Designing a minibinder against a Prunus topoisomerase 6 subunit

The binder covers an exposed strand of the target, the loops and strands beside it, and parts of nearby helices. The target is DNA topoisomerase 6 subunit A-like isoform X2 from Prunus, possibly just one domain of it, and the binder is a 70-residue miniprotein.

Target sequence: MGSIAGDLRFRYEGSMMHLTPFPVLLGIPLEIEYVSDMESKAKYILLCGNQSGFIELAKDKVDDTFSCILVHTEEPATYWAVDFVKKMKEDLGLPVLAVGDSSPLAVKSFSHFVAGGCDIKWLGLRPSDLESTGLSEGCMLAMRKADLELAQQLLEEDIVKKKPEWVKELKIMVNNQRKVEIEALSSIAWYFFPRDYLPRKMTQQDWI

Starting binder: LSILDPNVTYEEIGRDTFIDDRGNRVTVIELEPSNKPRPVIIRITITTITDRRGRTTTITIIQPYRKRRR

Predicted structure:
Amino acid sequence: MGSIAGDLRFRYEGSMMHLTPFPVLLGIPLEIEYVSDMESKAKYILLCGNQSGFIELAKDKVDDTFSCILVHTEEPATYWAVDFVKKMKEDLGLPVLAVGDSSPLAVKSFSHFVAGGCDIKWLGLRPSDLESTGLSEGCMLAMRKADLELAQQLLEEDIVKKKPEWVKELKIMVNNQRKVEIEALSSIAWYFFPRDYLPRKMTQQDWI
Amino acid sequence: LSILDPNVTYEEIGRDTFIDDRGNRVTVIELEPSNKPRPVIIRITITTITDRRGRTTTITIIQPYRKRRR
């Protein structure tokens, strides 16, 4: 279920909604036409379609540490998640960053935001940066036929073609025939994703 | 809950508990305002998620819905 953590307030049909600390989350509203008066002190919107990854980030208070609104979009992102994130970007004037599995499905989910008119930056997981992490191949998943077909389809989409760095990452994915879930990073250390990988990306502004 | 308007009294109008497609226990509670005329229903979803290592996390998702007119 799509959900939100961090500093966000808005009015829904006259009622003020605001977030509380994890483990209480705000569910993404279905009808954005009833949403008004958005406010936040955050500096970024950070999307995560992987539920386990999202929970790890929220538990570790990444929203507080990096002044971001954490959004669980599911995979692939639902149209109302895309709509709500677009409204957040427009109303708050914030950049949108995304982290998900190193997989064609995650990239397809990112492309839904771009197609919906919400430009985003891809933080990770990216195949190009996973080899340096020391992640063993035994922790990776083989791409299925459907994964390969989706990756090849994405390489032909105009919205992806306009992002040459995304094309480069997808080609690495196809060449390696591997996908990597966020959960696989726990084989390096149980805290690796929320306390090493994600913070490094944020501090270095390492997104495409 | 601090998400909800403190000046509105809510009445539980529905509750259901089930196991989802991933094997998680899910409880859904729906609330309706009883002391103010508001066209909003609050859905509370309580999910206990078990990770690959067998550790559980219980999360509560609060979502506003607009009542549909007939």

The binder's fourth strand pairs with the target, its Thr60 and Ile62 making backbone hydrogen bonds to target Pro23, Leu25 and Gly27. All structures and effects described here come from computation, not from experiment. Each mutant is compared with the parent sequence, meaning the best design so far, and mutations always refer to the binder.

Is Ile59Met + Ile61Val tolerated without loss of predicted affinity? No, affinity is predicted to fall. On the binder's fourth strand, Met59 keeps the contacts with target Phe22 and Leu25 and adds target Ile55, which binder Ile49 now also reaches. The smaller Val61 still lies against target Met1, Ser3 and Leu25. These contacts do not explain the loss, and the pair is dropped.

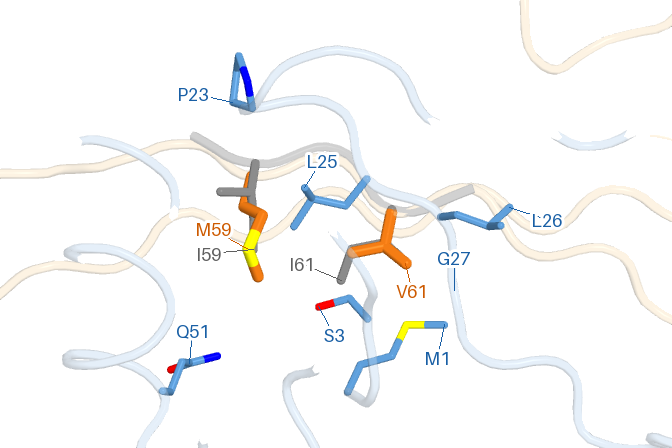
Ile59Met + Ile61Val, with old side chains in gray, new ones in orange, and target residues including Met1, Ser3 and Leu25 in blue. Dashes in these pictures mark polar contacts in a single prediction; a bond that most other predictions lack is treated as absent in the text.

Does Ile61Val + Pro64Glu strengthen or weaken the modelled complex? It weakens it. Both fourth-strand positions keep their partners, but binder Gln63 loses touch with target Met1. Glu64 places a charge against target Tyr12 and Met17, which may suit them less than proline does. Ile61Val, common to both mutants so far, could also be responsible. Neither mutation is kept.

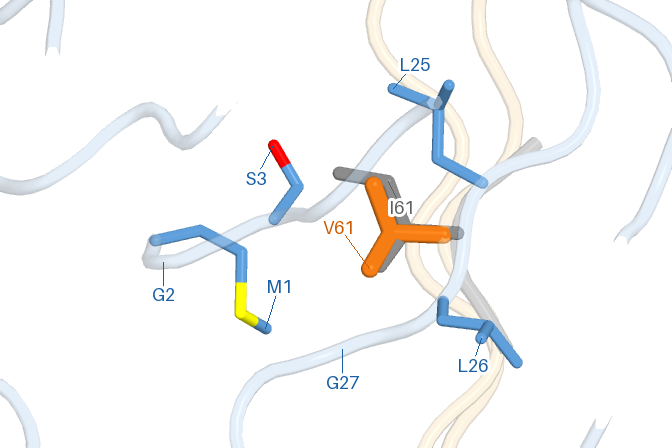
Ile61Val beside target Met1, Ser3 and Leu25.

Does predicted binding get worse or better with Val40Ile + Arg52Gln? Most likely neither. On the binder's third strand, Ile40 rests on target Tyr12 and Glu13 as valine does. In a binder loop, Gln52 gives up arginine's salt bridge to target Glu181 and only grazes Glu183 and Ser186. Binder Ile3 gains a backbone hydrogen bond to target His18 and a contact with Val24, which may compensate. The parent sequence stays.

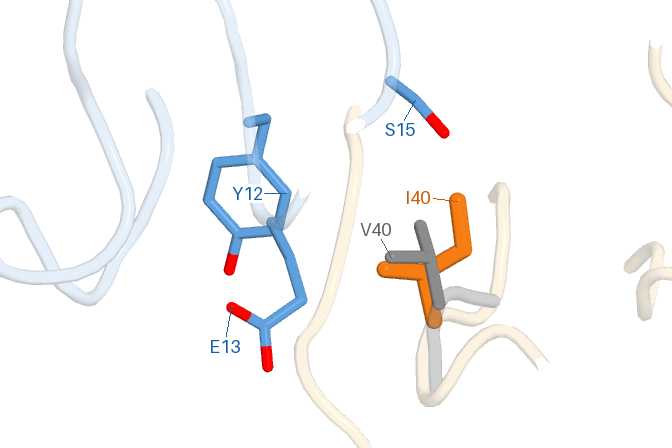
Val40Ile near target Tyr12, Glu13 and Ser15.

Is Arg52Asn + Gln63Glu worth synthesizing if the goal is tighter binding? No, it is predicted to bind worse. Binder Asn52 also lacks the salt bridge. On the fourth strand, Glu63 keeps the contact with target Gly27 but loses target Met1 and the hydrogen bond to the Ile28 backbone. Since the previous mutant sheds the bridge at no net cost, suspicion falls on glutamate, which lacks glutamine's hydrogen-bond donor, though its effect is not isolated.

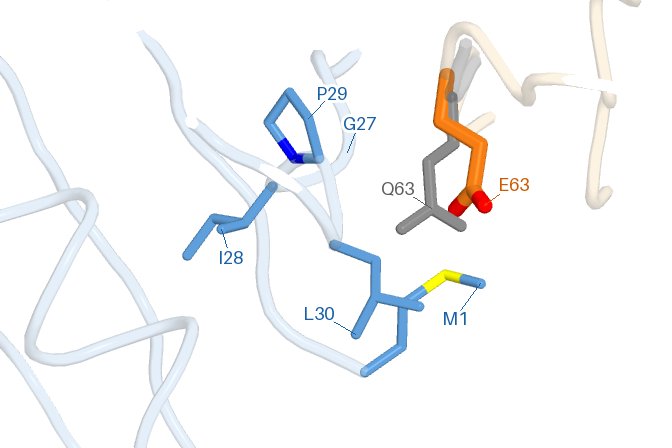
Gln63Glu with target Met1, Gly27 and Ile28.

If Val40Leu were the only difference from the parent sequence, would binding remain the same? Yes, it is expected to. Leucine stays against target Tyr12 and lets go of Glu13, suggesting that this third-strand site accepts several aliphatic shapes. Valine is retained.

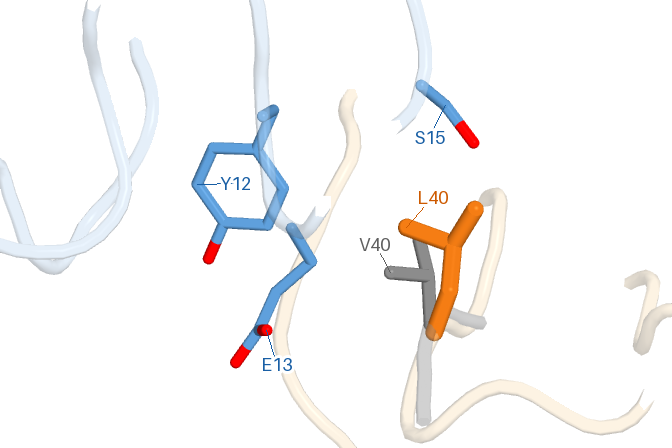
Val40Leu beside target Tyr12, Glu13 and Ser15.

Is Ile59Val tolerated? Yes, with predicted affinity unchanged. The shorter side chain still covers target Phe22 and Leu25, while binder Ile49 picks up target Ile55. Valine appears large enough for this hydrophobic patch, but it offers no advantage and is not adopted.

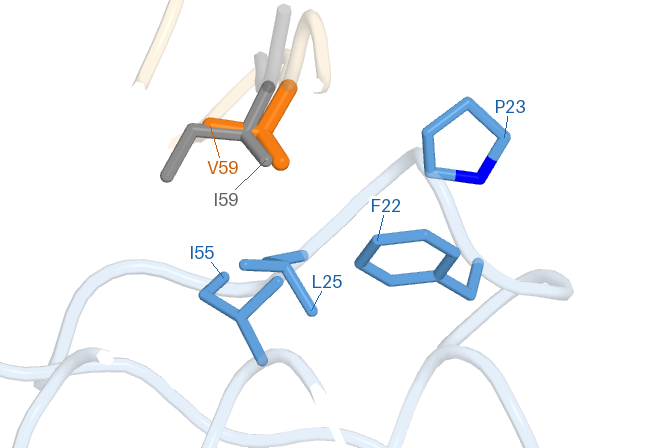
Ile59Val among target Phe22, Pro23, Leu25 and Ile55.

Does Pro64Ile strengthen or weaken the modelled complex? It does neither, so proline stays. Isoleucine occupies the same site on target Tyr12 and Met17, which seems open to either nonpolar residue. Binder Gln63 loses its contact with target Gly27 and its hydrogen bond to Ile28, so that bond alone may not be decisive.

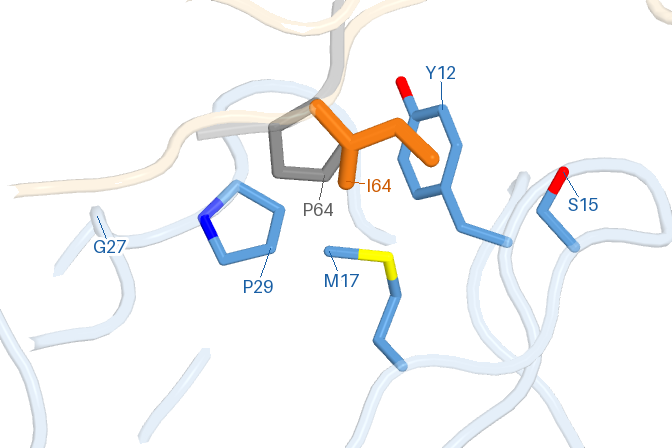
Pro64Ile next to target Tyr12, Met17 and Pro29.

Is binding expected to get worse or better with Arg22Met? Most likely neither. Arginine in this binder loop forms a hydrogen bond with target Gln51, which methionine merely brushes. Elsewhere, the bond to target His18 passes from binder Ser2 to Ile3, and binder Ile61 leaves target Ser3. The Gln51 bond looks dispensable, but the parent sequence stands.

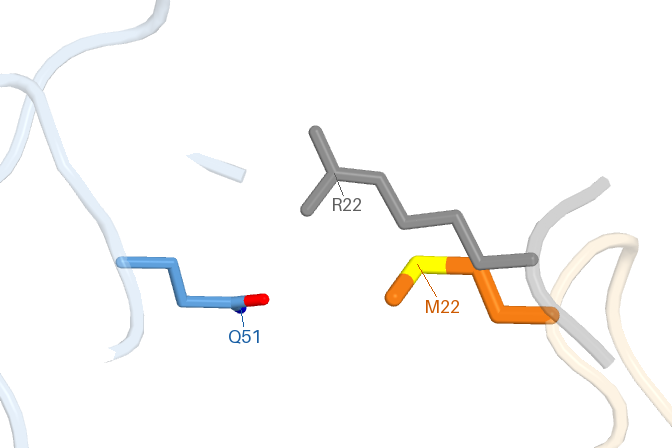
Arg22Met beside target Gln51.

Is Arg43Thr + Tyr65Phe worth making for tighter binding? Probably not, as computed binding looks unchanged. Position 43 on the binder's third strand has no lasting target contact with either side chain. On the fourth strand, Phe65 trades tyrosine's glancing touch on target Tyr12 for hydrophobic packing against Leu30, apparently too little to matter. The pair is set aside.

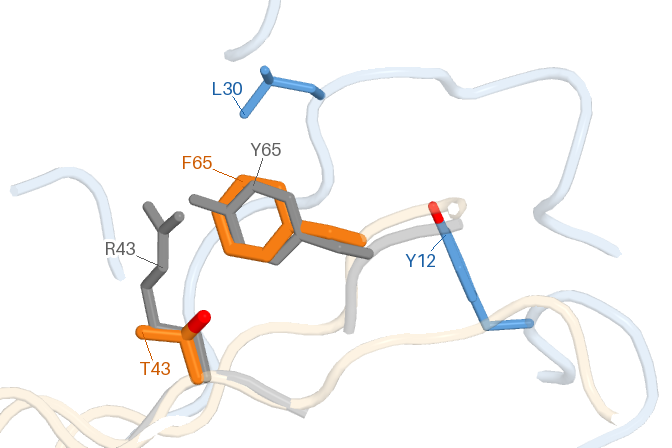
Arg43Thr + Tyr65Phe with target Tyr12 and Leu30.

If Arg52Lys were the only change, would predicted binding remain the same? Yes, it would. Lysine preserves the positive charge and the salt bridge to target Glu181, while the packing against Glu183 disappears at no evident cost. The starting binder remains the parent sequence.

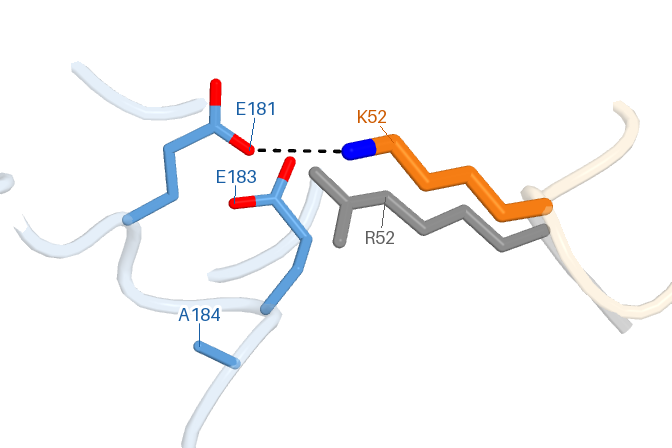
Arg52Lys near target Glu181, Glu183 and Ala184.

Is Arg38Glu + Ile49Gln tolerated without loss of predicted affinity? Yes, and predicted affinity even improves. In a binder loop, Glu38 keeps arginine's hydrogen bond to target Ser15, settles against Gly14 and adds bonds to the backbone of both. A carboxylate can accept hydrogen bonds from backbone amides, which may explain the fit. On the third strand, Gln49 only skims target Gln51 and Ile55, whereas isoleucine packs against Gln51.

Binder Ile3 and Asp5 also gain backbone bonds to target His18 and Met16, respectively. Meanwhile, binder Ser2 loses its bond to target His18, binder Arg52 its bridge to Glu181, and binder Ile61 its contact with Ser3. Neither mutation can be credited alone, and both enter the new parent sequence.

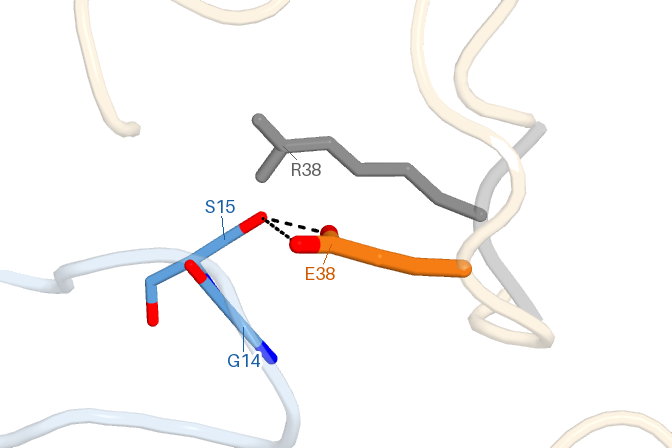
Arg38Glu beside target Gly14 and Ser15.

Does Ser2His + Gln63Tyr strengthen or weaken the modelled complex? It weakens it greatly. Near the binder's N-terminus, His2 leans on target Thr20, which serine hardly reaches. Tyr63 keeps target Gly27 and Ile28, adds Pro29, and bonds to the backbone of Leu30 instead of Ile28. However, binder Pro64 loses target Pro29, and binder Glu38 loses its bond to target Gly14. The bulky ring may disturb the surrounding fit, though histidine could contribute. Both are discarded.

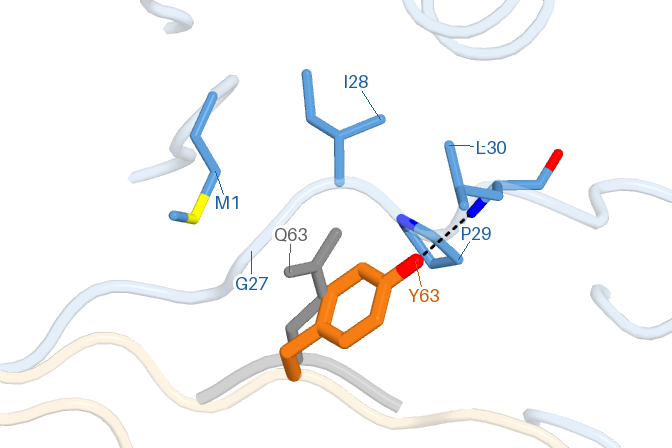
Gln63Tyr with target Gly27, Ile28, Pro29 and Leu30.

Does predicted binding get worse or better with Pro39Phe + Arg66Glu? Much worse, most likely. In the parent sequence, loop residue Pro39 rests on target Glu13. Binder Arg66, on the fourth strand, forms a salt bridge with that glutamate, touches target Tyr34 and makes a backbone hydrogen bond to target Tyr12. The mutant cannot be placed reliably on the target, so its contacts are unknown. Charge repulsion from Glu13 is a plausible cause, as is losing proline's rigidity, and neither mutation is kept.

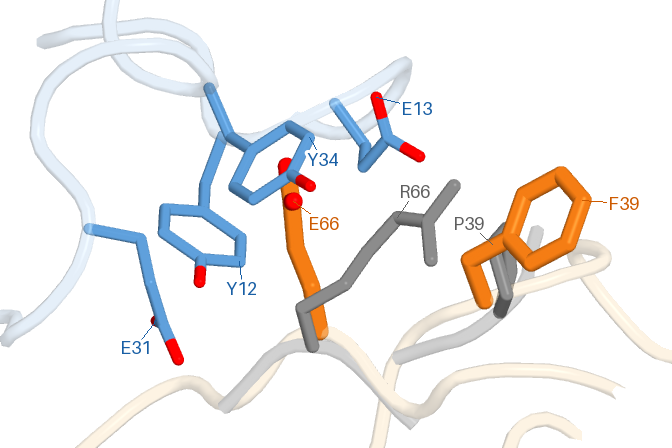
Pro39Phe + Arg66Glu laid onto the parent sequence's pose, near target Tyr12, Glu13, Glu31 and Tyr34.

Is Ile62Val worth synthesizing for tighter binding? Yes, the prediction suggests it is. Valine preserves the fourth strand's backbone bonds to target Leu25 and Gly27 but gives up the contact with Val24, while binder Gln63 gains target Met1. A smaller branched side chain may let the strand settle more comfortably, although the contacts do not establish this. The mutation joins the parent sequence.

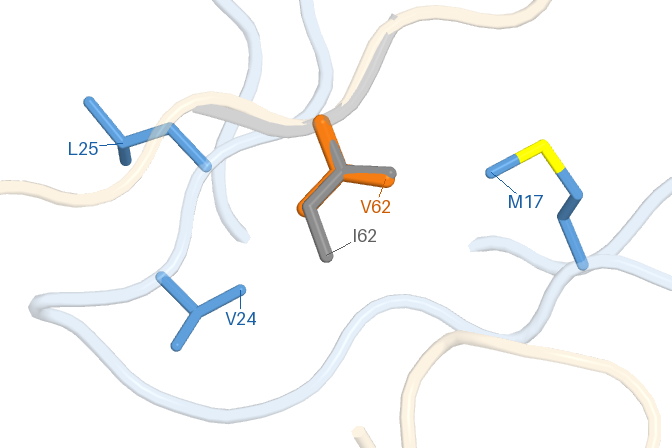
Ile62Val near target Met17, Val24 and Leu25.

If Asp5Tyr + Tyr65Met were the only differences from the parent sequence, would binding remain the same? No, it is predicted to drop sharply. In the binder's N-terminal loop, Tyr5 lies against target Ser15 and forfeits aspartate's hydrogen bonds and packing with Met16. Binder Ile3 also comes away from target His18 and Leu19. On the fourth strand, Met65 loses target Leu30 and scarcely meets Tyr12, although binder Arg66 gains a hydrogen bond to target Tyr34. The loosened loop may explain much of the drop, but the two effects cannot be separated, and the pair is rejected.

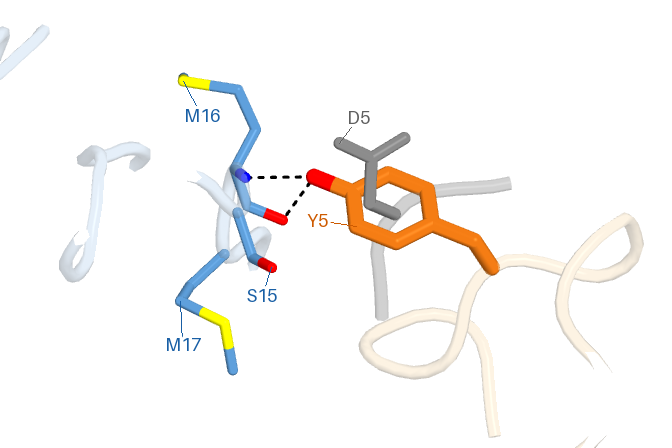
Asp5Tyr beside target Ser15, Met16 and Met17.

The best design overall carries Arg38Glu + Ile49Gln + Ile62Val. It is predicted to bind better than the starting binder, and its interface is modelled with confidence.

Final binder: LSILDPNVTYEEIGRDTFIDDRGNRVTVIELEPSNKPEPVIIRITITTQTDRRGRTTTITIVQPYRKRRR

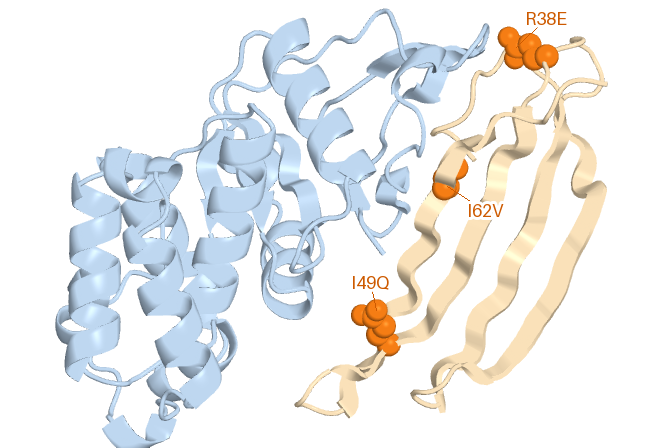
The final complex, with the target in pale blue, the binder in pale orange and the side chains that differ from the start as orange spheres.

The predictions favor a binder strand that pairs with target Pro23, Leu25 and Gly27 through positions 60 and 62, with valine preferred to isoleucine at 62. Along that strand they favor nonpolar side chains: isoleucine or valine at 59 for target Phe22 and Leu25, isoleucine at 61 for target Met1 and Leu25, and proline or isoleucine at 64 for target Tyr12 and Met17. Around it, the best design uses Gln63 against the target's Ile28 backbone, an aromatic residue at 65 against target Leu30, and a positive Arg66 opposite target Glu13. Binder Ile3, Asp5 and Glu38 supply hydrogen bonds along the target stretch from Gly14 to His18, while binder positions 22, 40 and 52 appear more forgiving.

On the evidence of paired mutations only, the predictions argue against valine at binder position 61, glutamate at 63, 64 or 66, and bulky aromatic rings at 5, 39 or 63.